Shaping a nanobody to a helical site on an Acetobacteraceae aldolase

The site considered here, on an aldolase from Acetobacteraceae, mixes greasy side chains with charged ones on a mostly helical surface. Leucines and a tryptophan lie among arginines, a lysine and a glutamate, so a binder must cover the former without burying the latter unpaired. Nothing here is measured: all structures and effects on binding come from computational prediction.

The target sequence, possibly a single domain of the protein, is: MPTTLQDREQAFEAKFAHDEEVRFLTRARRDKLFAHWAATELRLSEADTNALVKAVIAIPDGPGHEQALLRHVGDRLRGRSAGSEASLAAALGRCMEQAKLLEATADRSGTA

The starting nanobody is: EVQLVESGGGLVQAGGSLRLSCVASGIPISLLSLAWYRQPPGNERDWVATIFGESTNYADSVKGRFTVSRDNAKNTLYLQMNSLEPEDTATYYCWDYILEIWGQGTLVTVSS

Co-folded model of the target and the binder:
């Protein structure tokens, strides 16, 4: 079906908004996984795990988000081998890959 | 669509054992971060156990008696409950932290 210029522009804007929502959700899932990884390394109680997840989710979006995330978790893991810059980066990368697989596999209907 | 379905509940005498199952559908269970919760009659849901990767964590009230495990080939999370006490009476739920989905629950009744 042919589209007007306005219809094509509206379709592009809708796709862009959806793609950004998916990227945001995927990063949010990465951050949750990262907090759970850290909680496991620290052997936190369930209550303390939930507090760490809440703190991680509250880190503001924007250009400094990953640095703030790594700093927050890194400060908690200071002095442990899991808290080295290399270990933190590797863990975050694994969490991102897992978040991408969740996105690719799970049907996201706006309730994820 | 992703679903979690619990089974294996029933009536058991104090001191007995049960194994609960939580079958995941629509996604490989290895991608999920799963927990067992329970809701005693007339009370709120309480955390029981979490499995994240190869790491497990338990509420103090069930430590040493309950074991959580995962069989990726059967896409199933298990809760082995030993030395059951009447206070373990509850509806047991499977939960995924990342997708934030619940199963429908399975009732466990422990008689004295």
């Amino acid at each position: 079906m042919p589209t007007t210029l306005q219809d094509r522009e509206q379709a592009f804007e809708a796709k862009f908004a959806h793609d950004e929502e998916v990227r945001f959700l995927t990063r949010a899932r990465r951050d949750k996984l990262f907090a759970h990884w850290a909680a496991t390394e620290l052997r936190l109680s369930e209550a303390d795990t939930n507090a760490l997840v809440k703190a991680v989710i509250a880190i503001p979006d924007g250009p400094g988000h990953e640095q703030a995330l790594l700093r927050h978790v890194g400060d908690r893991l200071r002095g442990r081998s899991a808290g080295s810059e290399a270990s933190l980066a590797a863990a975050l990368g694994r969490c991102m890959e897992q978040a991408k697989l969740l996105e690719a596999t799970a049907d996201r209907s706006g309730t994820a | 669509e992703v679903q979690l379905v619990e089974s294996g509940g029933g009536l058991v005498q104090a001191g007995g054992s049960l194994r609960l199952s939580c079958v995941a559908s629509g996604i490989p269970i290895s991608l999920l971060s799963l927990a067992w919760y329970r809701q005693p009659p007339g009370n709120e849901r309480d955390w029981v156990a979490t499995i994240f990767g190869e790491s497990t964590n338990y509420a103090d009230s069930v430590k040493g008696r309950f074991t959580v495990s995962r069989d990726n080939a059967k896409n199933t999370l298990y809760l082995q409950m030993n030395s059951l006490e009447p206070e373990d009476t509850a509806t047991y739920y499977c939960w995924d932290y990342i997708l934030e989905i619940w199963g429908q629950g399975t009732l466990v009744t422990v008689s004295s």

Residues are numbered sequentially along each chain, not by an antibody scheme. Initially, the binder's CDR1 loop lies against target Q98, L101, L102 and T105, and CDR2 covers target L33, H36, W37 and T40. CDR3 reaches from target R29 to A106, with binder E100 forming a salt bridge to target K32. Every change is made in the binder, on the best design so far.

The first mutant combines S33→I, F52→N and I98→W. Binder S33 grazes target L33, F52 rests on target L33, H36 and W37, and I98 lies among target R29, K32, L33 and L102. The resulting binder is predicted to hold the target far more loosely than the starting design. No reliable pose emerges. Crowding at 33 or 98 and lost hydrophobic surface at 52 are all plausible causes.

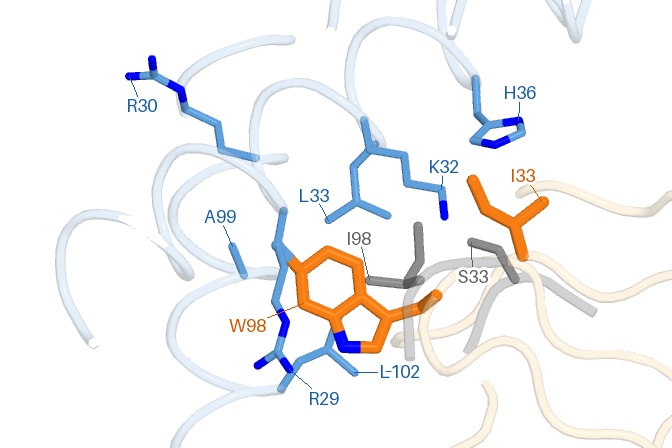
S33→I and I98→W near target R29, K32, L33 and L102, with old side chains gray, new ones orange and target residues blue. In every panel, a dashed line is a polar contact in that particular model; the text goes by what most predictions agree on, which may be fewer bonds.

The next mutant pairs I98→W with L32→V and Y97→L. Binder L32 brushes target L102, and Y97 leans on target H36. The model suggests that these changes severely hinder recognition, and it cannot place the binder with confidence. The tryptophan shared with the previous mutant may be too large, but it is not tested alone.

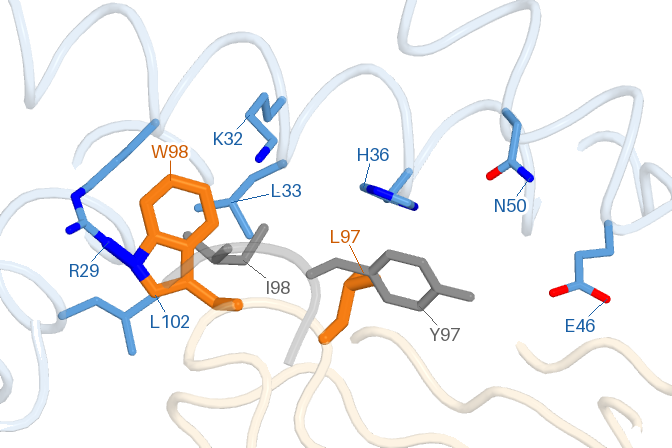
I98→W and Y97→L near target K32, L33, H36 and L102.

L31→A, F52→L and W95→F come next. Binder L31 touches target L101 and L102 and hydrogen-bonds through its backbone to target Q98, F52 covers the patch around target L33, and W95 has no steady contact. All told, this variant is predicted to bind more strongly, and all three changes are kept. The pose shifts: A31 meets target L102 and T105, L52 meets target L33, R94 and Q98, and F95 still makes no steady contact. The backbones of binder S30 and L32 now bond to target Q98, while contacts with target A106 and T40 lapse. Smaller side chains may let CDR1 settle closer, though no single change can be credited.

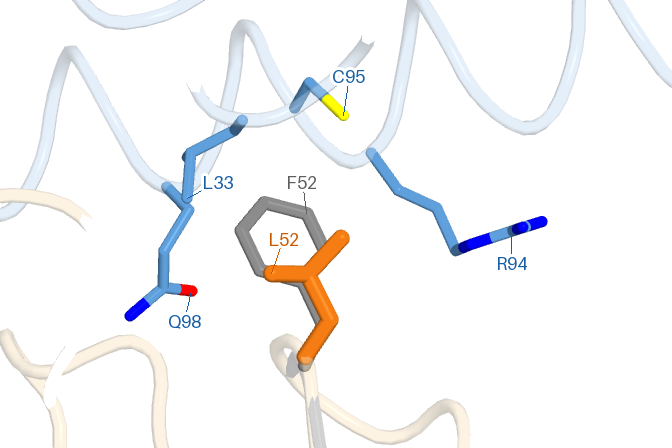
F52→L near target L33, R94, C95 and Q98, with the two designs superimposed.

The binder is then changed by N57→G, at a CDR2 asparagine that now hydrogen-bonds to target E41. What follows is a predicted impairment of binding, with no dependable pose. In this background the hydrogen bond may help hold CDR2 in place.

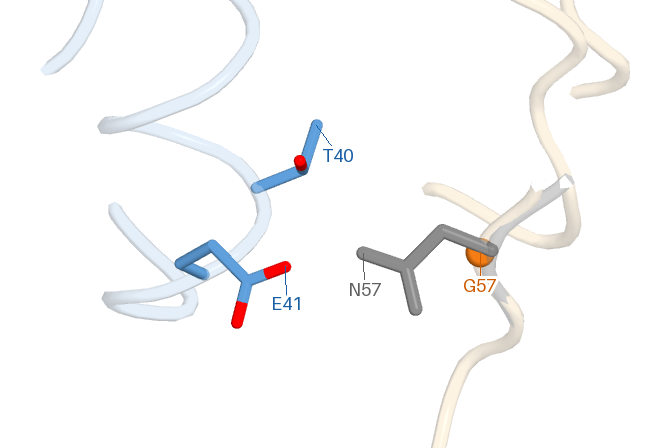
N57→G near target T40 and E41, with the two designs superimposed.

Y97→I replaces a CDR3 tyrosine lying against target L33 and H36. Here the change raises predicted binding, and it is carried forward. I97 keeps both partners, while binder S33 loses its packing on target L33. The contacts do not explain the gain, although a compact branched side chain may fit more easily than a ring.

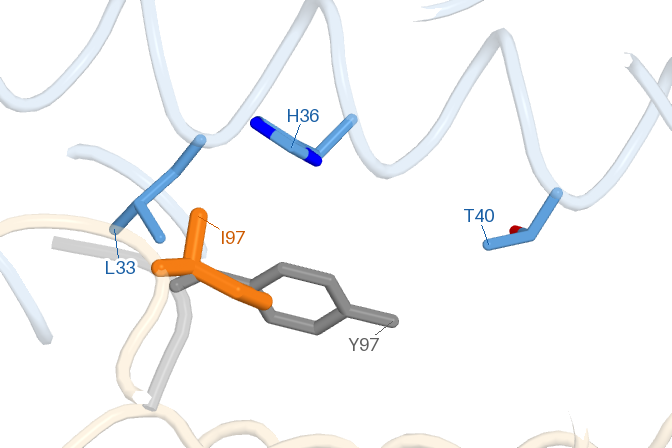
Y97→I beside target L33, H36 and T40.

L52→F and I98→F are evaluated together. Binder L52 touches target L33, R94, C95 and Q98, while I98 sits on target R29, L33 and L102 and makes a backbone hydrogen bond with target K32. The result is predicted to be a far looser binder than the best design so far, and it has no trustworthy pose. Rings on both sides of target L33 may be more than the space allows.

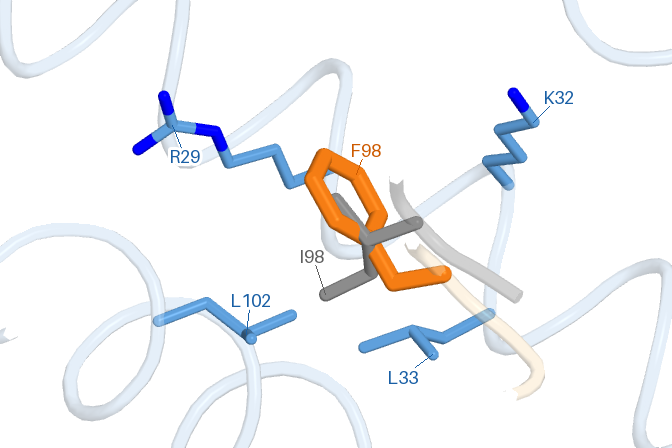
I98→F among target R29, K32, L33 and L102.

S33→M lengthens a CDR1 serine that only skims target L33 and Q98. The model suggests that this greatly hinders recognition, leaving no well-defined complex. Light contact need not mean spare room, and the serine probably occupies a gap too tight for methionine.

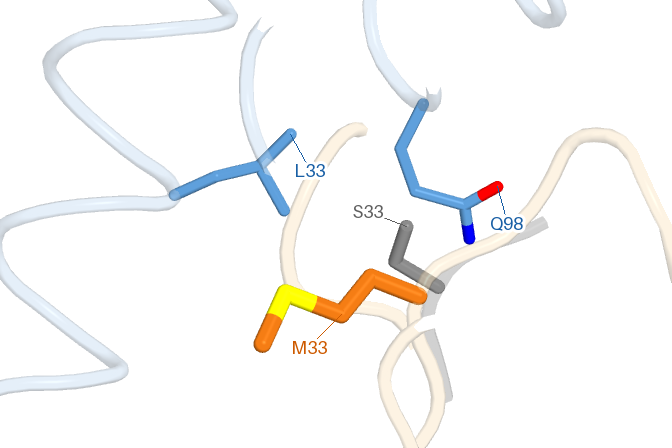
S33→M beside target L33 and Q98.

N57→R is combined with I97→V. Binder N57 now only grazes target W37 and E41, and I97 rests on target L33 and H36. Overall, the variant is expected to bind much more weakly, and its placement is uncertain. Arginine could in principle pair with target E41, but its bulk, or the smaller surface of valine, may outweigh that.

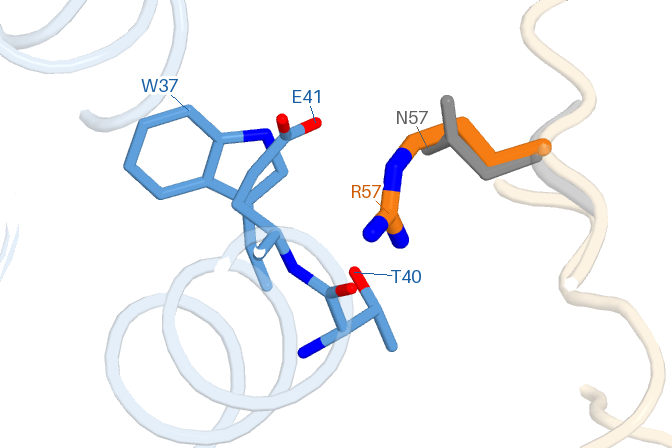
N57→R near target W37, T40 and E41, with the two designs superimposed.

The binder is next altered by G26→A and L99→F. Binder G26 brushes target T111, and L99 lightly touches target R29 and L102. A large enhancement of binding is predicted, and both changes are retained. F99 packs against target L102, while A26 has no steady contact. In CDR1, I27 also reaches target L102, and A31 gains target L101 and a backbone bond to target Q98. The ring probably completes a hydrophobic cluster, though alanine may contribute by stiffening the loop.

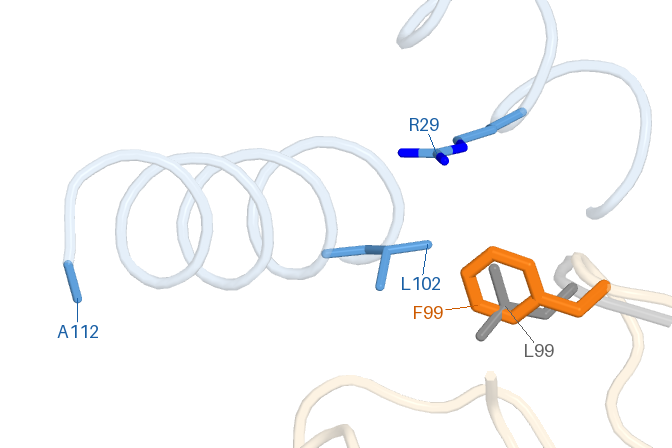
L99→F near target R29, L102 and A112.

N57→G is tried again, now that the asparagine only skims target T40 and E41. Here it raises predicted binding and is kept. G57 merely brushes target T40, but binder L52 trades target C95 for H36 and W37, and I97 leaves target L33. With no hydrogen bond left to lose, removing the side chain may free CDR2 to settle. The same change can thus have opposite effects in different backgrounds.

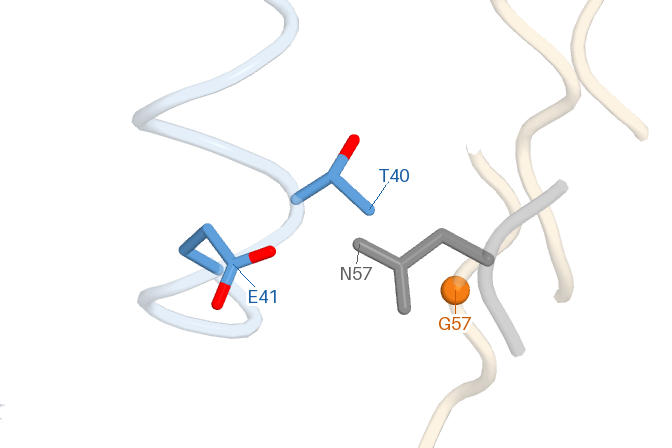
N57→G beside target T40 and E41.

G57→Y and F99→Q are assessed together, replacing the glycine near target T40 and the ring on target L102. The resulting binder is predicted to be looser than the best design so far. Y57 packs on target W37 and hydrogen-bonds to target R94, but Q99 hardly reaches target L102, and binder S30 and A31 lose their backbone bonds to target Q98. The gains in CDR2 apparently fail to repay the losses in the other loops.

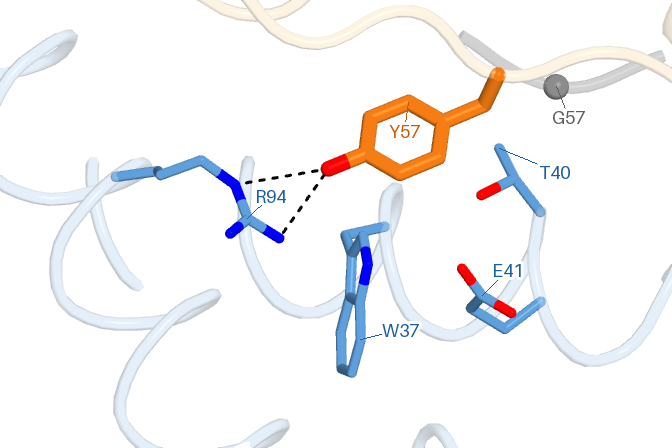
G57→Y near target W37, T40, E41 and R94.

Another mutant carries S55→R, G57→N and F99→L. Binder S55 grazes target W37 and R94, G57 brushes target T40, and F99 covers target L102. The model suggests that recognition suffers badly. The binder adopts a different pose, with R55 on target E20, N57 near target A17 and E21, and L99 near target K32, V53 and I57. Repulsion from target R94 could contribute, as could undoing two earlier changes.

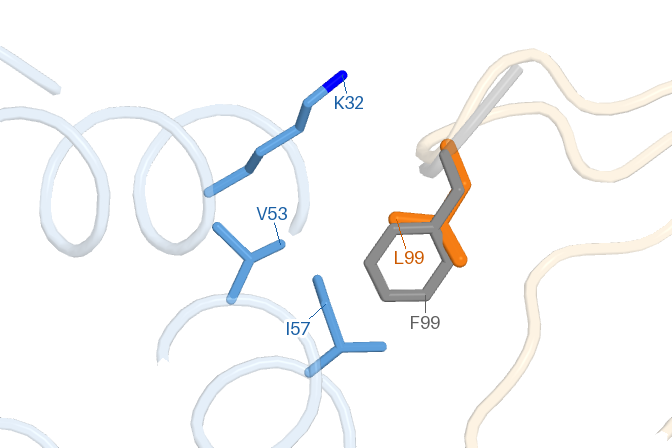
F99→L near target K32, V53 and I57, with the two designs superimposed.

S55→L alters that serine beside target W37 and R94 on its own. On balance, the variant is predicted to bind no differently, and serine stays. L55 packs on target W37 and T40, so there is room, but the contacts do not show why the added packing brings no benefit.

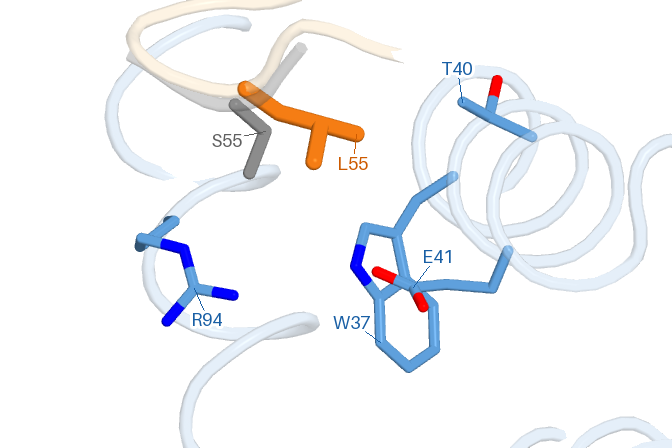
S55→L near target W37, T40, E41 and R94.

The binder is changed by L32→E, where the leucine lightly touches target Q98 and L102. Severe impairment is predicted, and no credible pose is found. A carboxylate is probably costly to bury beside the target's leucines, and it may also disturb the shape of CDR1.

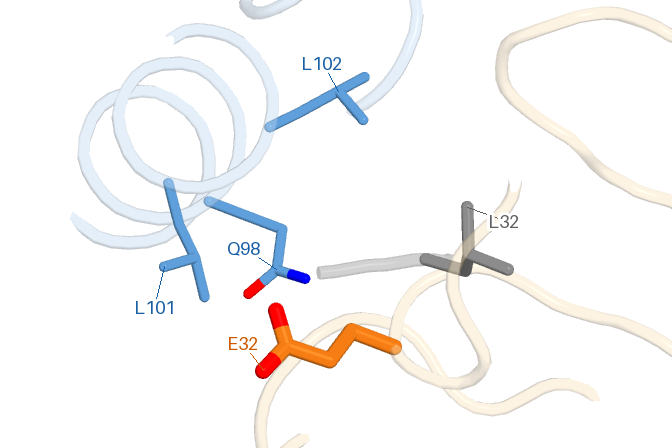
L32→E near target Q98, L101 and L102, with the two designs superimposed.

L52→F and F99→L restore two starting residues, replacing the leucine on target L33, H36 and W37 and the ring on target L102. Here the pair sharply lowers predicted binding. F52 touches target L33, W37, C95 and Q98, while L99 only skims target R29 and L102. New hydrogen bonds form to target Q98 and R94, but binder W47 loses its packing on target R43, and binder I98 its packing on target K32. Poorer cover of target L102 is a likely cause, though the ring at 52 may share the blame.

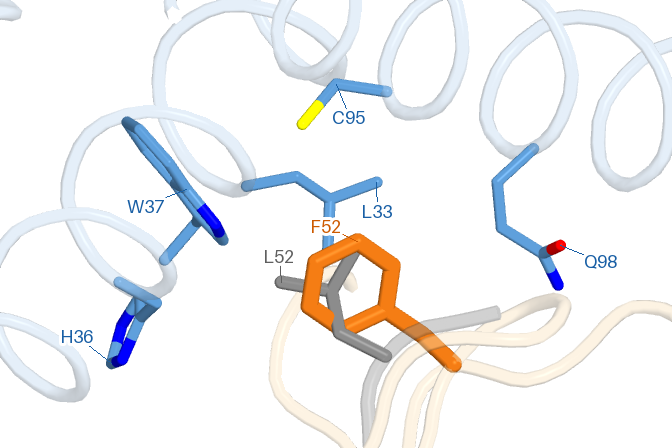
L52→F among target L33, H36, W37, C95 and Q98.

Y58→F removes the hydroxyl from a tyrosine that just reaches target R43. The resulting binder is predicted to be about as tight as the best design so far, which is left unchanged. F58 makes the same faint contact, although binder D60 stops packing on target R43. The hydroxyl seems dispensable.

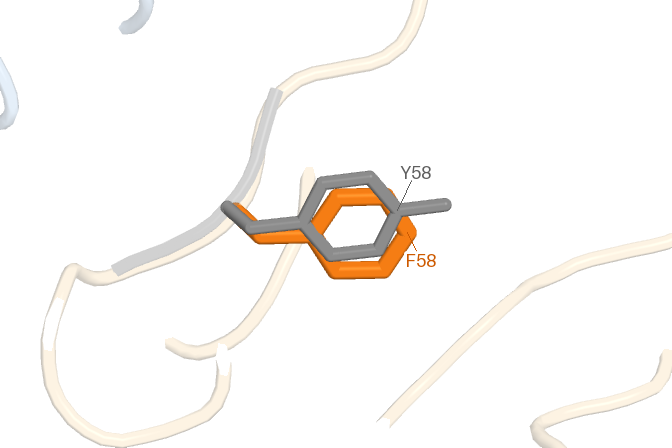
Y58→F, with no target residue close enough to be drawn.

S33→D places a charge at the serine beside target L33 and Q98. The model suggests that this strongly hinders recognition, and it finds no convincing pose. Since methionine fares similarly, the position seems to need a residue that is small and probably also uncharged.

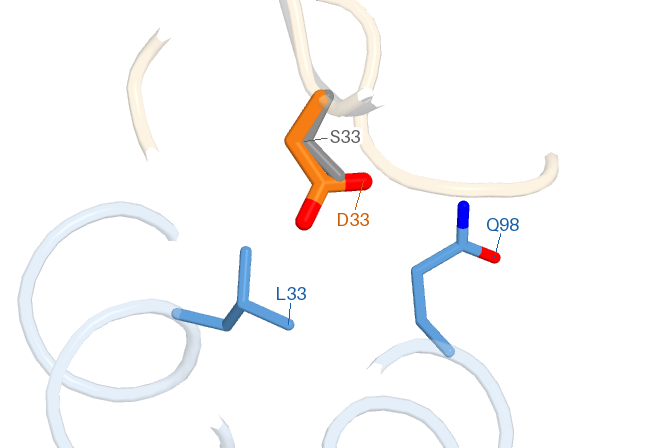
S33→D near target L33 and Q98, with the two designs superimposed.

L32→M revisits the leucine near target Q98 and L102. All told, predicted binding is about the same, and leucine is retained. M32 grazes only target Q98, and packing lapses between binder A31 and target T105 and between binder D60 and target R43. Set against glutamate, this suggests that hydrophobic character matters more here than exact shape.

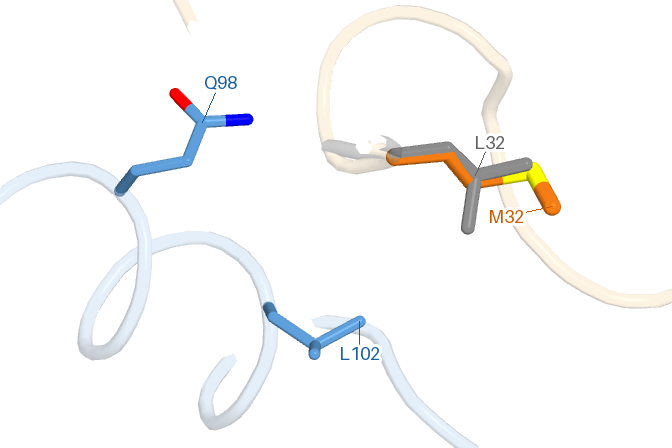
L32→M beside target Q98 and L102.

The best design overall carries G26→A, L31→A, F52→L, N57→G, W95→F, Y97→I and L99→F. Its interface is modelled with confidence, and it is predicted to bind far better than the starting nanobody.

Its sequence is: EVQLVESGGGLVQAGGSLRLSCVASAIPISALSLAWYRQPPGNERDWVATILGESTGYADSVKGRFTVSRDNAKNTLYLQMNSLEPEDTATYYCFDIIFEIWGQGTLVTVSS

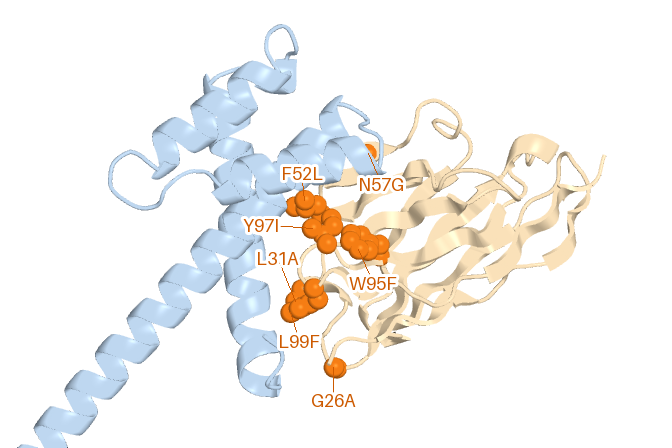
The final complex, with the target pale blue, the binder pale orange and side chains that differ from the start shown as orange spheres.

For this target, the predictions favor hydrophobic cover of its L33 and L102. Binder I27, I98 and F99 surround target L102, L52 spans target L33, H36 and W37, and I97 rests on target H36. Branched aliphatic residues suit 52, 97 and 98, a ring suits 99 and alanine suits 31, although only I97 is supported by a single change. Polar contacts frame this core: the backbones of binder S30 and A31 bond to target Q98, and binder E100, D60 and R45 form salt bridges with target K32, R43 and E46, respectively.

The predictions also favor a small neutral residue at binder position 33, a hydrophobic one at 32, and glycine at 57 once asparagine has no hydrogen bond there. Leucine at 55 and phenylalanine at 58 are tolerated without gain. They argue against acids at 32 and 33 and against bulk at 33. More tentatively, since these changes are only made in combination, they argue against rings at 52 and 98 and against giving up the ring at 99.